Student: The target is a LuxR family transcriptional regulator from Actinomycetes.

Target sequence: MGTGMVTGHEAFTAFVATRGAALSRYAYVLSGDREEAADLVQDALLRTYARARGGAGFEHVEAYVRRAILTGYLDRRRREQRWRAIRHLLPGRGAADSAEEEVVLRSATHEVLAGLSPRQRACLVLRYYEDLPVAEIAAQLRCGPGTVKRHLSDGLRRVADRLGAEEGRIG

Starting minibinder: DEELLRRAGREFREAIRSGREEDVEAVRRRSREALRRRGLLDEEVDGVLRAWEIQARFQVREARRAQ

Co-folded model of the target and the binder:
């Protein structure tokens, strides 16, 4: 019978009460949008809990939730890119097309990060905001460490180019 | 159901902002039904809903303190 389920429920609730703020900040740095970040966290909590079904143990639960936030962010960006490529062929059917195309960064940091591909942004956030080593980033993104290093290199170069362009703006 | 679950977090936050407990209970009820249809057991549904509500209340408080 599912006696472990009751214990798992209490542990999961306590985890969220203790770590929810850190999860929200992580999702915000990833997405650049407060509402999207909240949605990513809510979805990640459901996905993590449903996967653990029947009290499969909540060891390393934060790592699972953080990975679910990351994959949810990347999946969302892939769907948006696919929809953007198609929607210009179906005028009058899009709902939030202009909002997605006109996303405006709310801070200088998010403005600089907006020019990066979703995977470049993810790598930079995980490396420099979360201070994860390349091997761990590679594991989370399910790619090789060489790929992570290339994303970091390319991402840093684009950030540097962006900062140079901003410095050159005379106003 | 997928769309309802996707919106659940926003609905919780909006209900909490309203200050009306009946709105929160309505979101809870709808979300419970959707989770059950997705195949979660009653205990799992309760756990997810509790976690979601805790996080939503925190998110609303955080947004208010940032102002």
């Amino acid at each position: 019978m599912g006696t472990g389920m009751v214990t798992g429920h209490e542990a999961f609730t306590a985890f969220v009460a203790t770590r929810g703020a850190a999860l929200s900040r992580y999702a915000y740095v990833l997405s650049g949008d407060r509402e999207e970040a909240a949605d990513l966290v809510q979805d990640a909590l459901l996905r993590t809990y449903a996967r653990a079904r029947g009290g499969a143990g909540f060891e390393h639960v934060e790592a699972y939730v953080r990975r679910a936030i990351l994959t949810g962010y990347l999946d969302r960006r892939r769907r948006e890119q696919r929809w953007r490529a198609i929607r210009h062929l179906l005028p009058g059917r899009g709902a939030a097309d202009s909002a997605e195309e006109e996303v405006v960064l709310r801070s200088a940091t998010h403005e600089v990060l907006a020019g990066l591909s979703p995977r470049q942004r993810a790598c930079l956030v995980l490396r420099y905001y979360e201070d994860l080593p390349v091997a761990e980033i590679a594991a989370q993104l399910r790619c090789g460490p060489g790929t992570v290093k290339r994303h970091l290199s390319d991402g840093l170069r684009r950030v540097a180019d962006r900062l140079g362009a901003e410095e050159g703006r005379i106003g | 159901d997928e769309e309802l679950l996707r919106r659940a977090g926003r609905e919780f936050r909006e209900a909490i902002r309203s200050g009306r407990e009946e709105d929160v209970e309505a979101v809870r009820r709808r979300s419970r039904e959707a989770l059950r249809r997705r195949g979660l057991l009653d205990e799992e549904v309760d756990g997810v809903l509790r976690a979601w509500e805790i996080q939503a209340r925190f998110q609303v408080r955080e947004a208010r303190r940032a102002q």

Tutor: Every structure and effect here is a computed prediction, unconfirmed by experiment.

Student: What do the binder substitutions Arg13Lys and Trp52Tyr do?

Tutor: Predicted affinity falls, so the starting design stays. Arg13, on binder helix 1, forms salt bridges with target Glu35 and Asp39, while Trp52, on helix 3, hydrogen-bonds to target Gln42 and lies against Leu46. Lysine and tyrosine may lack the same reach, but the variant cannot be placed reliably, and neither substitution is isolated.

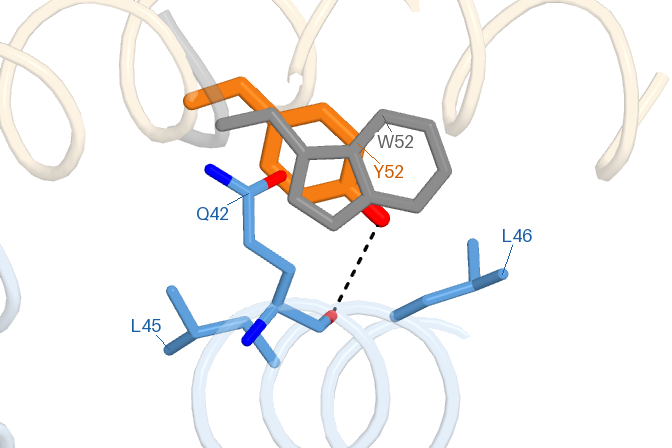
Trp52Tyr is shown with the old side chain gray, the new one orange, and target Gln42, Leu45 and Leu46 blue. Only one of the repeated predictions is pictured each time, with dashes for its possible hydrogen bonds; the description keeps to bonds found in a majority of the models.

Student: What about Glu44Arg?

Tutor: It is inferior by the score and is dropped. Glu44, on helix 3, rests against target Tyr49. The charge reversal may be unwelcome near target Arg53, though there is no dependable pose to check this against.

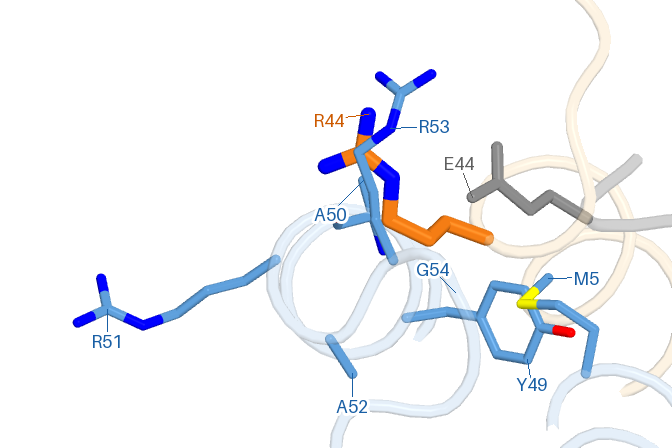
Glu44Arg is overlaid on the earlier pose, near target Tyr49, Arg51 and Arg53.

Student: And Phe58His?

Tutor: Predicted affinity rises sharply, making this the running best. On helix 3, phenylalanine simply leans on target Ala21. Histidine sits against target Gly20 and hydrogen-bonds to the backbone of Val16 and Ala17. Its ring nitrogens probably exploit polar backbone atoms that phenylalanine cannot.

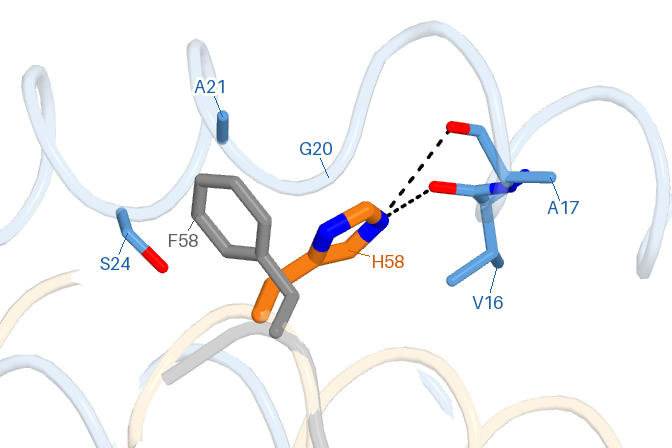
Phe58His appears with target Val16, Ala17, Gly20 and Ala21.

Student: How does Ala56Leu fare?

Tutor: The modelled interaction gets much weaker, so alanine stays. Leucine turns a glancing contact from helix 3 to target Gln42 into a fuller one, and binder Arg13 and Leu35 gain contacts. However, binder His58 loses its hydrogen bond to target Val16, suggesting that the extra bulk shifts the helix.

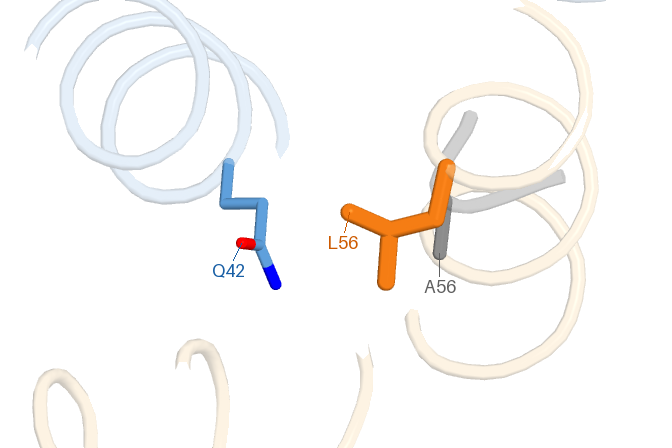
Ala56Leu is drawn beside target Gln42.

Student: What happens with Ile54Trp?

Tutor: It is predicted to be very harmful and is discarded. Ile54, on helix 3, fits against target Val16 and Ala17. Tryptophan may be too large there, although its placement is uncertain.

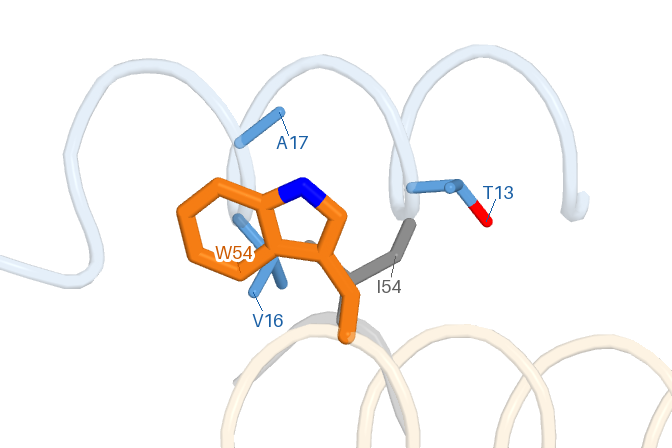
Ile54Trp is shown with target Thr13, Val16 and Ala17.

Student: And Val48Leu together with Gln59Asp?

Tutor: The predicted effect is positive, and both join the running best. On helix 3, Leu48 keeps valine's contact with target Tyr49 but leaves Leu46. Asp59 trades a hydrogen bond to the backbone of target Ala38 for one to Ser24, which binder Gln55 gives up. Binder Arg6 also gains a salt bridge with target Asp43. The short carboxylate may suit the serine hydroxyl, but neither substitution can be credited alone.

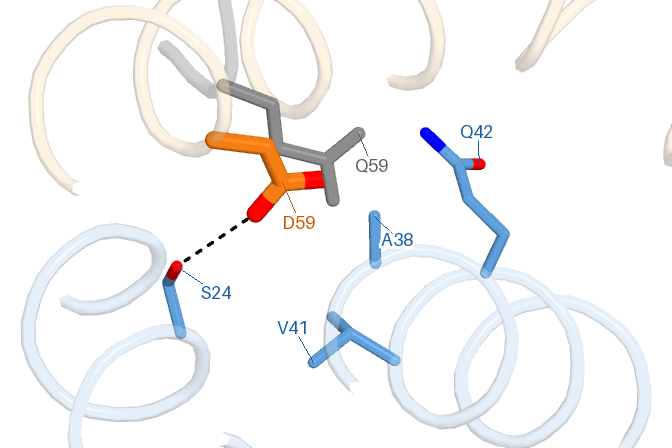
Gln59Asp appears among target Ser24, Ala38, Val41 and Gln42.

Student: What do Glu2Asn and Arg10Phe do?

Tutor: Predicted affinity is about level, and the running best stands. On helix 1, Asn2 touches target Leu46 as glutamate does. Phe10 gives up the salt bridge to target Asp39 and only grazes Glu35 and Gln42, so that bridge seems dispensable.

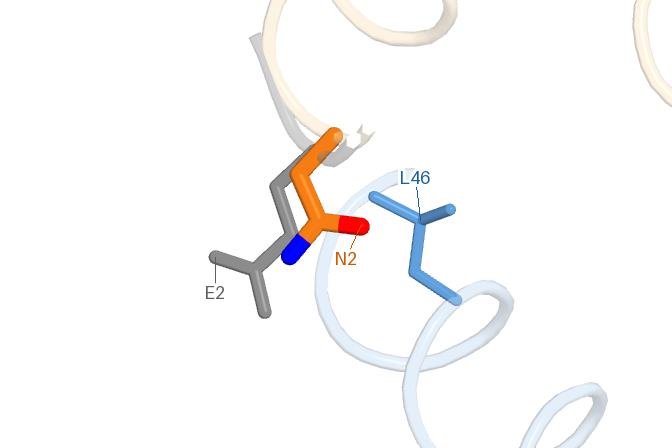
Glu2Asn is drawn beside target Leu46.

Student: How about Glu62Leu with Ala63Leu?

Tutor: The pair is inferior by the score and is not kept. Late in helix 3, Leu62 still meets target Ser24 and Arg25 but cannot form glutamate's salt bridge with that arginine. Leu63 stays against target Arg34 without the earlier backbone hydrogen bond. Losing these polar links plausibly explains the drop.

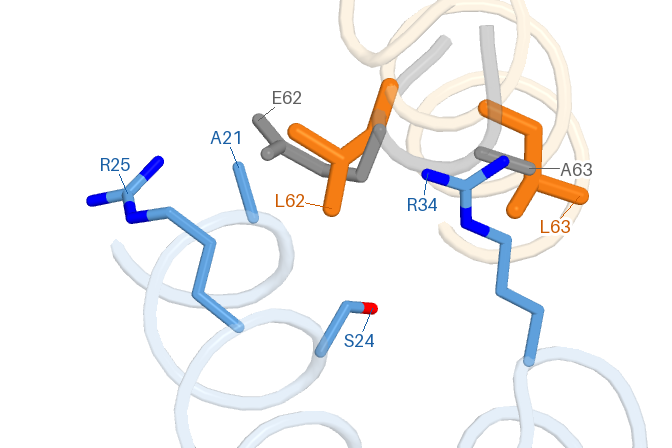
Glu62Leu and Ala63Leu appear with target Ser24, Arg25 and Arg34.

Student: And Arg13Tyr with Glu62Trp?

Tutor: Predicted affinity falls steeply, so neither is retained. Tyr13 merely brushes target Arg34, losing the salt bridges to Glu35 and Asp39. Trp62 lies against target Arg25 and Tyr28, also without a salt bridge. Aromatic contact seems a poor exchange for complementary charge, though the two effects are entangled.

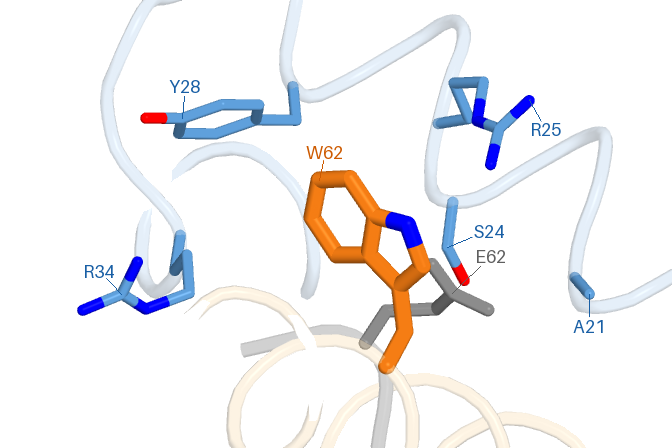
Glu62Trp is shown near target Ser24, Arg25 and Tyr28.

Student: What comes of Arg6Pro and Gln55Met?

Tutor: The predicted effect is strongly negative, and both are dropped. Pro6 loses the salt bridge to target Asp43 and may distort helix 1. On helix 3, Met55 still touches target Val16, Gly20 and Val41 but lacks glutamine's hydrogen bond to the Gly20 backbone. Binder His58 loses its bonds to the target backbone too. Either substitution could be responsible.

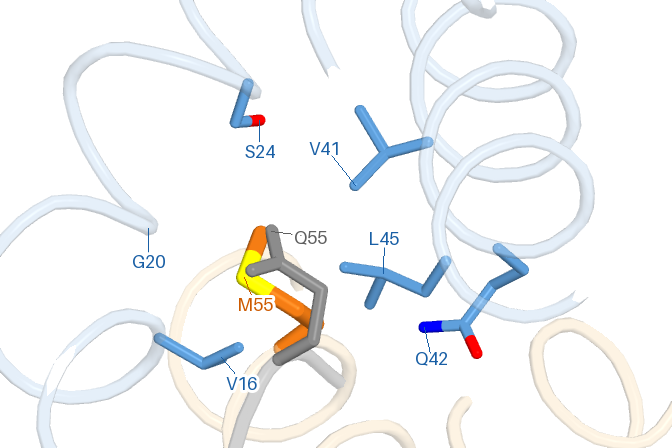
Gln55Met appears among target Val16, Gly20, Val41 and Leu45.

Student: What about Glu2Leu with Gln55Asp?

Tutor: The modelled interaction gets far weaker, leaving the running best unchanged. There, Glu2 touches target Leu46, and Gln55 reaches the target's Gly20 backbone amid Val16, Val41 and Leu45. A shorter, charged aspartate probably suits those greasy surroundings badly, but this double variant yields no trustworthy pose.

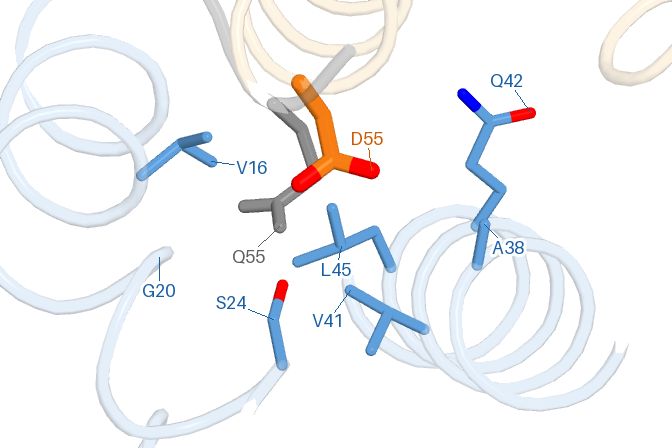
Gln55Asp is drawn with target Val16, Gly20, Val41 and Leu45.

Student: And Leu41Pro with Gly47Tyr?

Tutor: This variant is superior by the score and becomes the running best. Binder position 41, in a loop, makes no lasting target contact either way. On helix 3, Gly47 scarcely reaches target Thr13, whereas Tyr47 covers His9 and Glu10 and has a backbone hydrogen bond with Thr13. The ring may add useful surface and proline may stiffen the loop, but their shares are unknown.

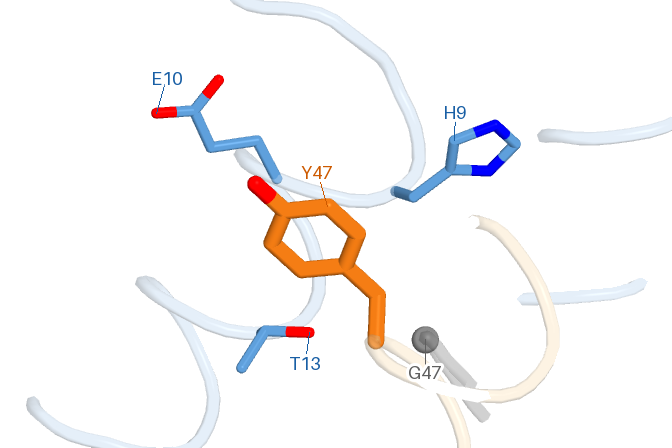
Gly47Tyr is shown with target His9, Glu10 and Thr13.

Student: How do Asp59Gln and Glu62Trp fare?

Tutor: Together they are predicted to be harmful, and neither is kept. Gln59 stays on target Ala38 but cedes the Ser24 hydrogen bond to binder Gln55. Trp62 again reaches target Tyr28 while losing the Arg25 salt bridge. Either loss could matter.

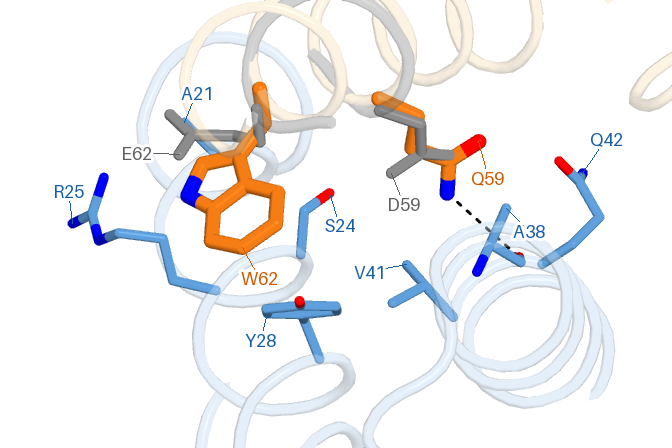
Asp59Gln and Glu62Trp appear with target Ser24, Arg25, Tyr28 and Ala38.

Student: What about Ala51Tyr and Ala63Trp?

Tutor: The predicted effect is roughly neutral, so both alanines stay. On helix 3, Tyr51 keeps target Phe12 and Thr13, exchanges Val16 for Tyr49, and hydrogen-bonds to His9. Trp63 adds target Glu35 to its Arg34 contact. Binder Tyr47, however, loses its Glu10 contact and Thr13 hydrogen bond on the target, which may cancel the gains.

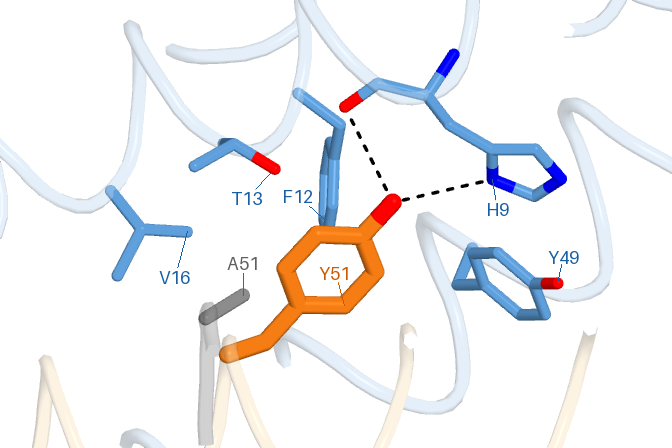
Ala51Tyr is drawn among target His9, Phe12, Thr13 and Tyr49.

Student: And Leu5Phe?

Tutor: It is predicted to be harmless but is not adopted. Both side chains reach from helix 1 to target Leu46, so the larger ring apparently adds little.

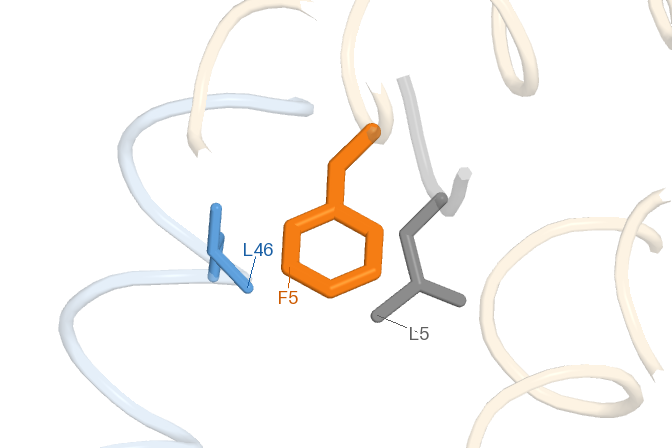
Leu5Phe is shown beside target Leu46.

Student: What do Leu48Met and Glu62Gln do?

Tutor: Predicted affinity falls, and the running best holds. Met48 meets target Tyr49 as leucine does. Gln62 resembles glutamate in size, yet loses the salt bridge to target Arg25 and only skims that area. This again suggests that the charge matters, though methionine may contribute.

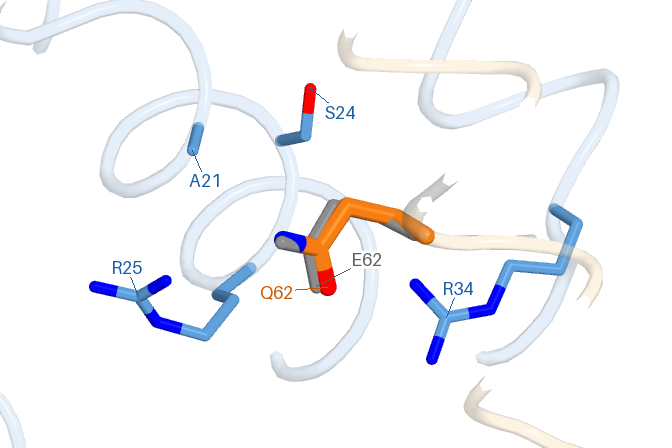
Glu62Gln appears near target Ala21, Ser24, Arg25 and Arg34.

Student: How about Arg50Met?

Tutor: It is far inferior by the score, so arginine stays. Arg50, on helix 3, rests on target Thr13, while the variant docks differently, with Met50 against target Arg121. Swapping a charge for a hydrophobic group may favor another surface, but the Thr13 contact alone does not explain so large a drop.

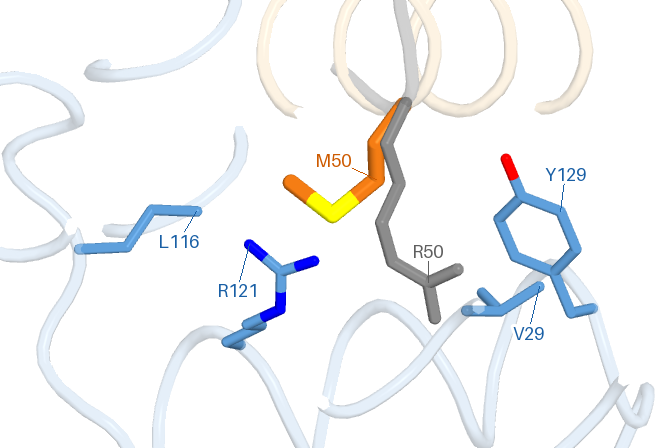
Arg50Met is shown near target Val29, Leu116, Arg121 and Tyr129, with the old binder overlaid on the new pose.

Student: And Leu5Tyr?

Tutor: The modelled interaction is about as strong, and leucine remains. Tyrosine preserves the contact with target Leu46, and its hydroxyl finds no evident partner.

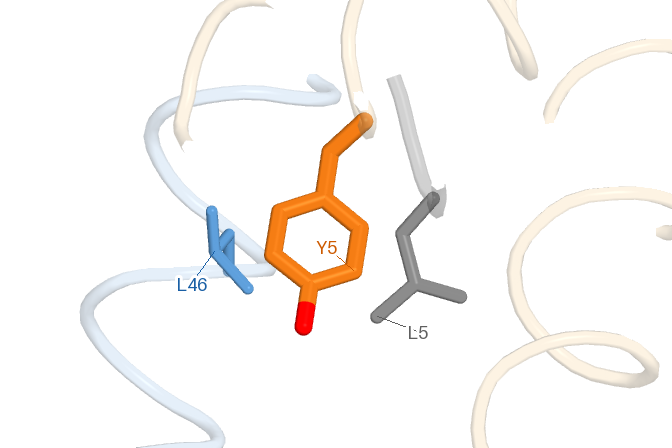
Leu5Tyr is drawn beside target Leu46.

Student: Which design is best overall?

Tutor: The one carrying Leu41Pro, Gly47Tyr, Val48Leu, Phe58His and Gln59Asp. Its predicted affinity is far above that of the starting design, and its interface is modelled with confidence.

Final sequence: DEELLRRAGREFREAIRSGREEDVEAVRRRSREALRRRGLPDEEVDYLLRAWEIQARHDVREARRAQ

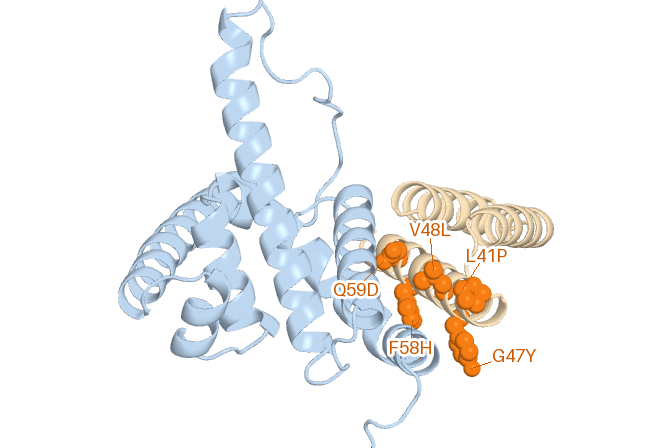
The final complex has the target in pale blue, the binder in pale orange and the substituted side chains as orange spheres.

Student: What does this target want from a binder?

Tutor: The predictions favor an interface carried mainly by helix 3. Its hydrophobic Leu48, Ala51, Trp52 and Ile54 cover target Phe12, Val16, Leu46 and Tyr49. Beside them, polar side chains reach the target backbone: His58, the only gain isolated to one substitution, and Gln55. Aromatic Tyr47 by target His9 and short, acidic Asp59 by target Ser24 are also favored, each as part of a pair.

Around the edge, the predictions favor complementary charges: binder Arg6, Arg13 and Arg17 facing target Asp43, Asp39 and Glu35, and binder Glu44 and Glu62 facing target Arg53 and Arg25. They disfavor added bulk at binder positions 54 and 56, arginine at 44 and methionine at 50. Variants replacing binder Arg6, Arg13, Trp52, Gln55 or Glu62 also lose predicted affinity, always alongside another substitution. Aromatic rings at binder position 5, or at 51 and 63 together, are tolerated without predicted gain.